# Shaping a nanobody against Csm2

The target is the CRISPR system Cms protein Csm2 from Epsilonproteobacteria.

Target sequence: MIVLNLKEDKELLNETAKEWAEKIKRTKKTQVRNFYDKVLELEEKIKKEDFDDVLPFIKMLNSKVAYAVNRRVASREFQEMIESCIKQIDTKEKFNTFKLFFEAVIGFYKGE

Starting nanobody, numbered sequentially along the chain: EVQLVESGGGLVQAGGSLRLSCVASGIEKFTASGAWYRQPPGNERDWVATILDEETFYADSVKGRFTVSRDNAKNTLYLQMNSLEPEDTATYYCWDPRLLIWGQGTLVTVSS

Backbone model:
């Protein structure tokens, strides 16, 4: 269970991220990096545009991960991670917390 | 070529202080965030601290003793470590999540 709130989950960037890094290990490193690149593109959009205008594109990560799973280049666990986070993102602050969590997951990632 | 180079490690007595530095080359500056991890001898790599813009985040084990900061003019990420304890003994790694690269690490040994 992912809670995008550092006050509610003080281990979000540590033990929670470690657990999810293990859970997503079947998604190849290149695909994890591709999705992180998409998060960086969204971050840049958020800096230039109103958050409400960018939110639909943040939600599109759900369809992109579903497509990656259907093509067997991402695992169901990775889809679960992405979808669980995206459904919580309704503010710029939640997006920033998601980015930090994703970064921590990559920092612990041990897949190939 | 992008590289992260850590420095400032060494042998220190318990209760002492060290300041670690991480310089990025091949890019003009660190991105909006940067992080420190550590790997104690014979253990897994653990998250230590992250800075996003001007906001800082710490693992409970180092909170109040360590301070992460960055100097954009020098393109350098810092970790000020105070009140060091033997359990802080580890190789410390710099992490730039935008570039998804690790530094080579700098060894910190804290003797009792």

All structures and outcomes here are computed predictions, untested by experiment.

## The CDR loops and the target's L100

Step 1 checks L52F in silico, and it looks like a downgrade from the parent, meaning the best design so far. The binder's L52, in CDR2, packs against the target's N96 and L100. With phenylalanine there is no reliable pose to inspect, so a poor fit for the rigid ring is only a guess.

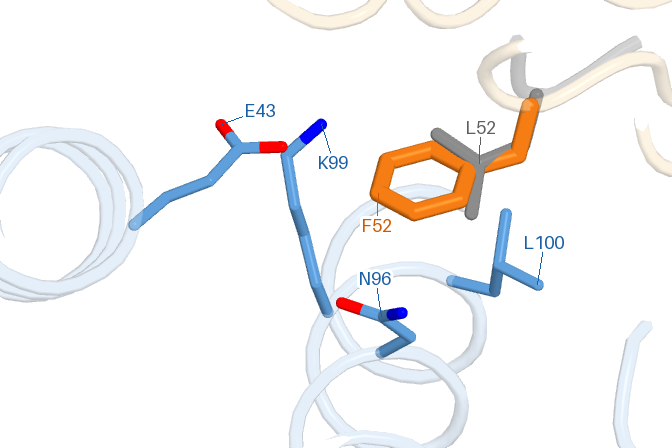
The binder's L52F swap near target residues E43, N96, K99 and L100, with the old side chain gray, the new one orange and the target blue. These views use one predicted model apiece and draw its polar contacts as dashes; the text counts only contacts that most of the models share.

In step 2, the binder with F57R, P97G and L100P is a weaker predicted hit than the parent. F57 in CDR2 normally covers the target's L6 and L100. In CDR3, P97 meets the target's E103, and the binder's own L100 rests on R33, Y36 and I106. The variant cannot be placed confidently, and any of these disturbed contacts could be responsible.

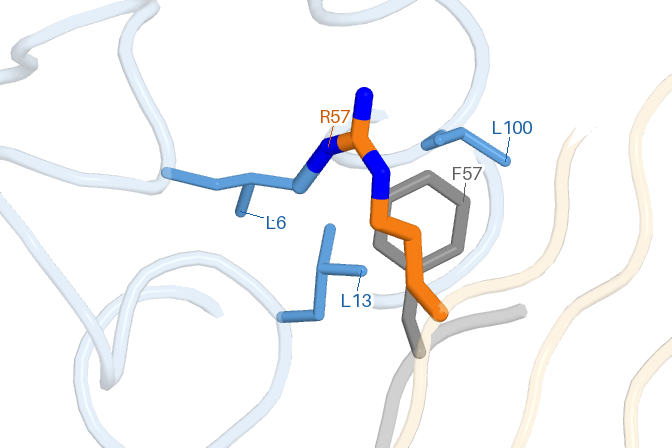
F57R with the target's L6, L13 and L100.

Step 3's L99F variant is predicted to bind about as strongly as the parent. Leucine and phenylalanine at this CDR3 position both merely graze the target's R33, so the ring seems to find little new surface. L99 stays.

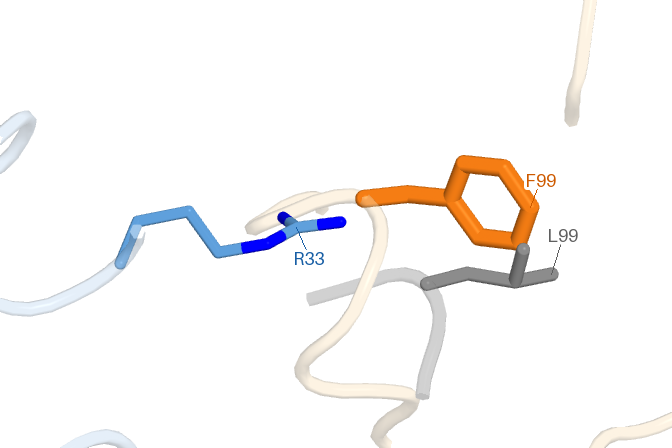
L99F with the target's R33.

Step 4 tests S33Y with F57L in silico, and the pair looks like a large downgrade. The parent's small S33, in CDR1, hydrogen-bonds to the target's E103, while F57 lies against two target leucines. One side chain grows, the other shrinks, and no dependable pose emerges. This step cannot separate their effects.

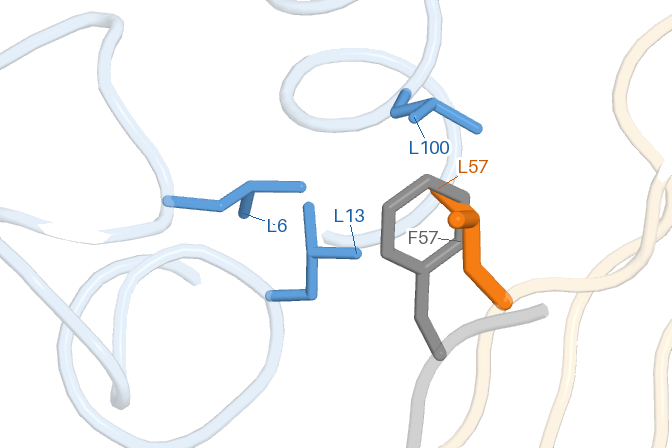
F57L with the target's L6, L13 and L100.

## CDR3 at the target's R33, and the neighboring loops

In step 5, the binder with A32D and L100M is a stronger predicted hit and becomes the parent. In CDR1, A32 only brushes the target's K47, whereas aspartate forms salt bridges with K47 and K99, despite the like charge of nearby E43. The flexible M100 keeps the target's R33 and I106 and reaches K29, while contact with Y36 passes to the binder's P97. Charge pairing and repacking could both contribute.

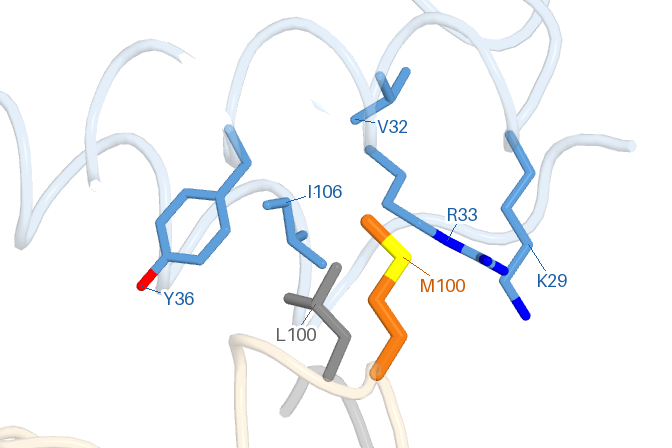
L100M with the target's K29, V32, R33, Y36 and I106.

Step 6's L52D and F57G variant is expected to bind far less strongly. In the parent, L52 packs on the target's N96, K99 and L100, and F57 on L6 and L100. The variant has no trustworthy pose. Replacing both side chains, one with a charge and one with nothing, plausibly strips the target's leucines of their nonpolar cover.

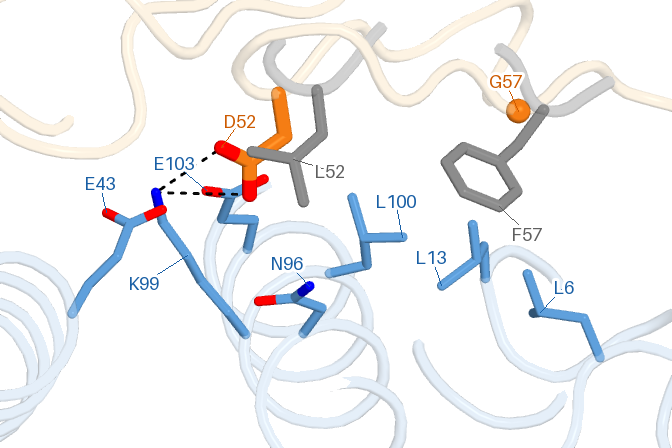
L52D and F57G with the target's L6, L13, E43, N96, K99, L100 and E103.

Step 7 checks R98Y in silico; it looks like a large upgrade and is carried forward. Arginine at this CDR3 position packs on the target's L40. Tyrosine keeps that contact and adds a backbone hydrogen bond with the target's R33. A neutral ring may suit a site between a leucine and an arginine better than a positive charge does.

The rest of the interface also adjusts. The binder's framework residues E44 and D60 gain salt bridges to the target's K18 and K10, and its W95 gains a hydrogen bond to the backbone of E103. P97 lets go of the target's Y36, and M100 of K29.

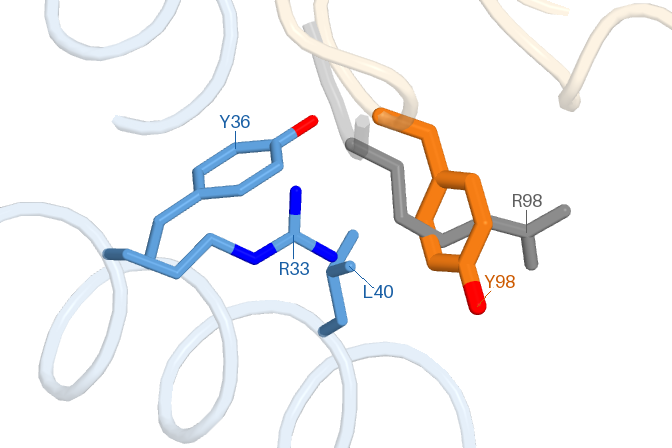
R98Y with the target's R33, Y36 and L40.

In step 8, the binder with L52I, Y98I and M100L is a much weaker predicted hit. The swaps affect packing on the target's N96 and L100, on L40, and on R33, Y36 and I106, respectively. No confident pose remains. All three new residues are hydrophobic, which suggests that shape matters as well as greasiness.

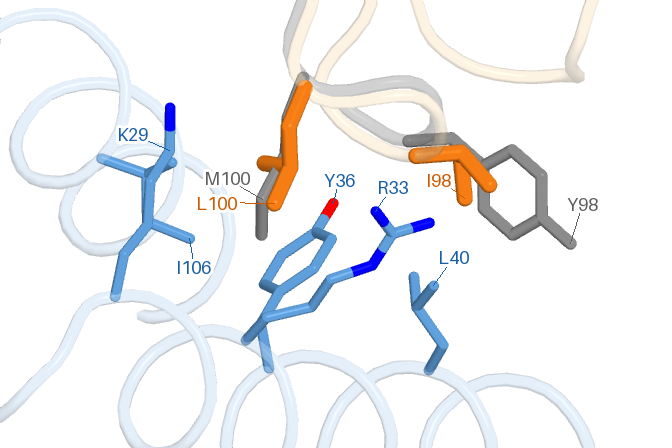
M100L and Y98I with the target's K29, R33, Y36, L40 and I106.

## Around the target's E103

Step 9's S33T and L52Y variant is predicted to bind far less strongly. Locally it looks attractive: T33 keeps the hydrogen bond to the target's E103 and adds packing, while Y52 hydrogen-bonds to E43 and N96 and packs on N96, K99 and L100. However, the binder's D32, E44 and D60 lose their salt bridges to the target's K99, K18 and K10. These losses may outweigh the local gains.

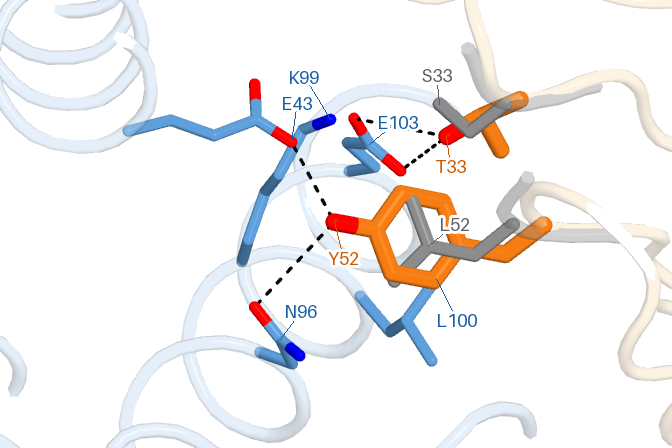
L52Y and S33T with the target's E43, N96, K99, L100 and E103.

Step 10 tests P97S with L99G in silico, and they look like a large downgrade. The parent's P97 rests on the target's E103, while L99 hardly reaches R33. The variant's placement is uncertain. Losing a proline and gaining a glycine could leave CDR3 too flexible to present its contacts.

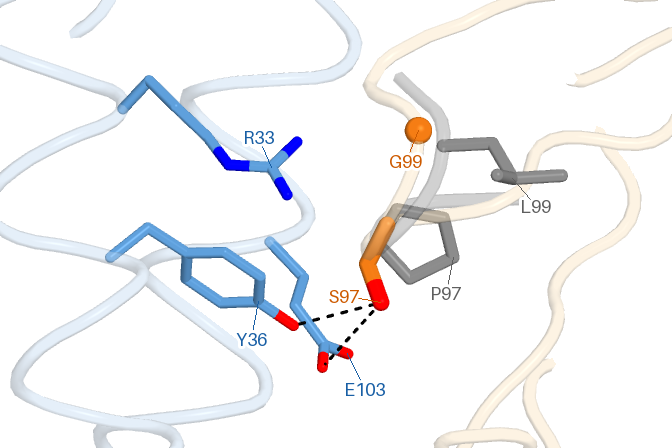
P97S and L99G with the target's R33, Y36 and E103.

In step 11, the binder with P97H and Y98W is a far weaker predicted hit. Larger side chains replace the proline against the target's E103 and the tyrosine against L40, and no reliable pose results. Crowding or an altered loop shape could explain this, but neither swap is isolated.

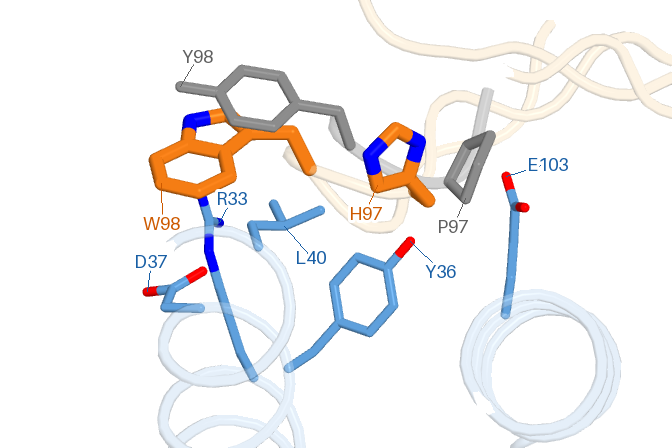
P97H and Y98W with the target's R33, Y36, D37, L40 and E103.

Step 12's S33Y variant is expected to bind much less strongly. Serine hydrogen-bonds to the target's E103, while the tyrosine variant cannot be docked with confidence. Both residues carry a hydroxyl, so size is the likely problem. This swap may also suffice to explain step 4, leaving the effect of F57L unknown.

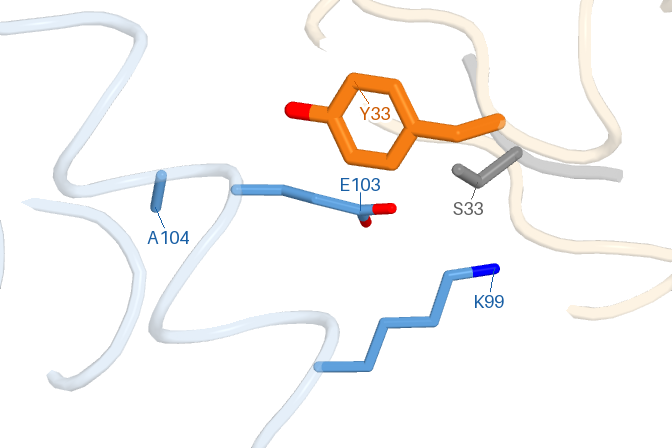
S33Y with the target's K99, E103 and A104.

Step 13 checks Y98P with L99N in silico, and the pair looks like a downgrade. P98 retains the backbone hydrogen bond with the target's R33 but loses tyrosine's packing on L40. N99, like leucine, only skims R33. The missing L40 contact is the most visible candidate for the cost.

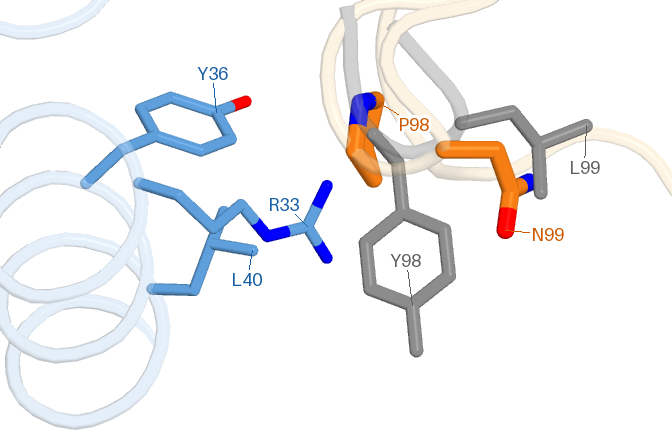
Y98P and L99N with the target's R33, Y36 and L40.

## CDR1 and CDR2 beside the target's E43

In step 14, the binder with L52Y alone is a much weaker predicted hit. Tyrosine keeps leucine's packing on the target's N96 and L100, extends it to E43 and K99, and hydrogen-bonds to E43 and N96. Meanwhile the binder's W95 loses its hydrogen bond to the backbone of E103. As in step 9, local gains come with a loss elsewhere.

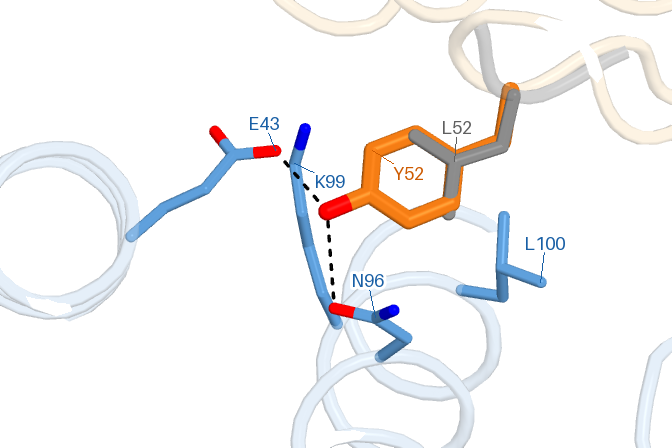
L52Y with the target's E43, N96, K99 and L100.

Step 15's variant, with S33T, L52Y and L99H, is predicted to bind more strongly and becomes the parent. T33 and Y52 make the same contacts as in step 9, but now the binder's salt bridges survive. The only sequence difference from that step is L99H, so histidine makes the difference in this combination. It scarcely touches the target's R33, just as leucine did, and its own contacts do not explain the effect.

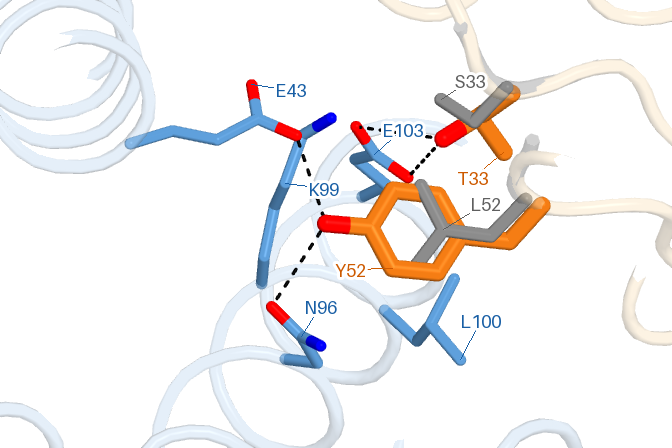
L52Y and S33T with the target's E43, N96, K99, L100 and E103.

Step 16 tests D32S with Y52W in silico, and they look like a large downgrade. S32 trades salt bridges with the target's K47 and K99 for a hydrogen bond to K99, though it also removes a negative charge near E43 and E103. W52 still hydrogen-bonds to the target's E43 but loses the bond to N96 and the packing on K99. Either set of losses could matter.

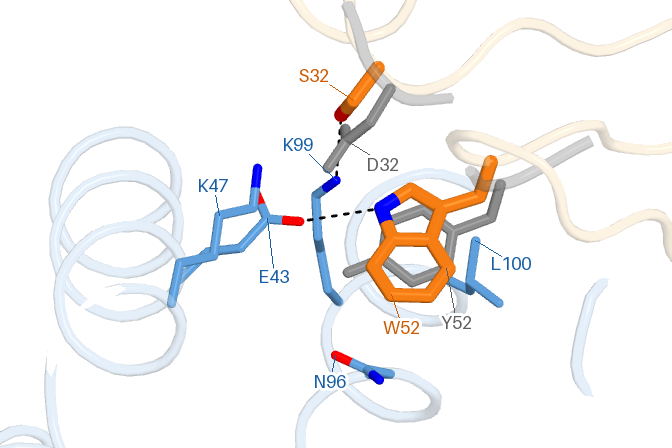
Y52W and D32S with the target's E43, K47, N96, K99 and L100.

In step 17, the binder with Y52F, Y98L and H99W is a far weaker predicted hit. F52 packs as tyrosine does but, lacking the hydroxyl, loses the hydrogen bonds to the target's E43 and N96. L98 keeps the backbone bond with R33 but misses L40, and W99 stays peripheral. The binder's M100 regains the target's K29, while W95 loses its bond to E103. The blame cannot be assigned to one swap.

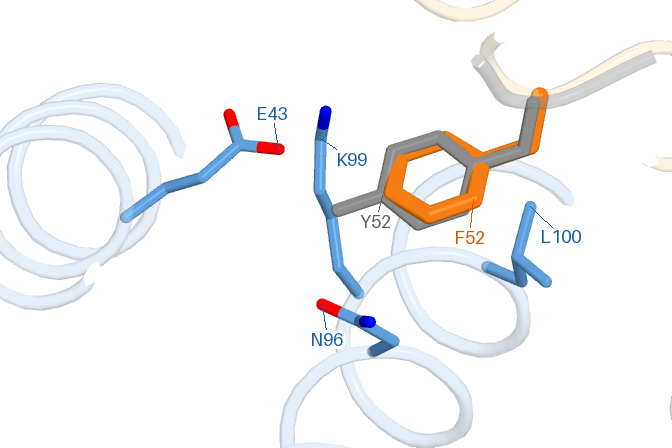
Y52F with the target's E43, N96, K99 and L100.

Step 18's D32F variant is expected to bind less strongly. Phenylalanine packs on the target's K47 but cannot replace aspartate's salt bridges to K47 and K99. This single swap suggests that pairing with the lysines is worth the repulsion from the target's E43 and E103.

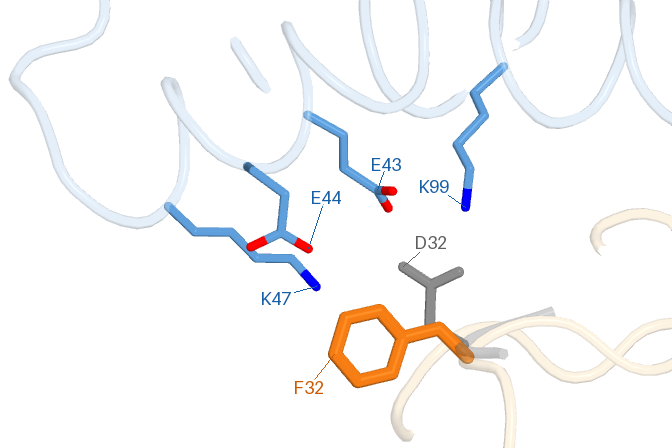
D32F with the target's E43, E44, K47 and K99.

## The whole interface

The best design is that of step 15, carrying A32D, S33T, L52Y, R98Y, L99H and L100M. It is predicted to bind far better than the start, with a confidently modelled interface.

Final sequence: EVQLVESGGGLVQAGGSLRLSCVASGIEKFTDTGAWYRQPPGNERDWVATIYDEETFYADSVKGRFTVSRDNAKNTLYLQMNSLEPEDTATYYCWDPYHMIWGQGTLVTVSS

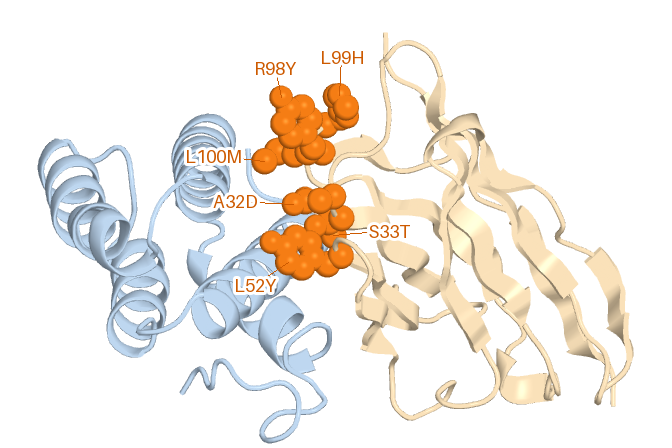
The final complex, with the target pale blue, the binder pale orange and the side chains that differ from the start as orange spheres.

In CDR1, the predictions favor an acid at binder position 32, facing the target's K47 and K99, and a small hydroxyl side chain at 33, facing E103. In CDR2, they favor keeping F57 over the target's L6 and L100. Tyrosine at 52 links the target's E43 and N96, but beats leucine only when accompanied by both T33 and H99.

In CDR3, the best-supported choice is tyrosine at 98, against the target's L40 and R33. The favored design also keeps W95 on the target's I106 and G107 and P97 on E103, with M100 on R33, Y36 and I106. The framework, never varied here, contributes too: Y37, W47 and W102 pack on the target's F108, L13 and N14, and G107, respectively, while E44 and D46 pair with K18 and D60 with K10.

The predictions argue against a bulky ring at binder position 33 and against losing the charge at 32. They also disfavor every variant that replaces F57, P97 or Y98, although those swaps always come with others. Above all, they favor judging swaps in combination and avoiding local gains that cost salt bridges or hydrogen bonds elsewhere.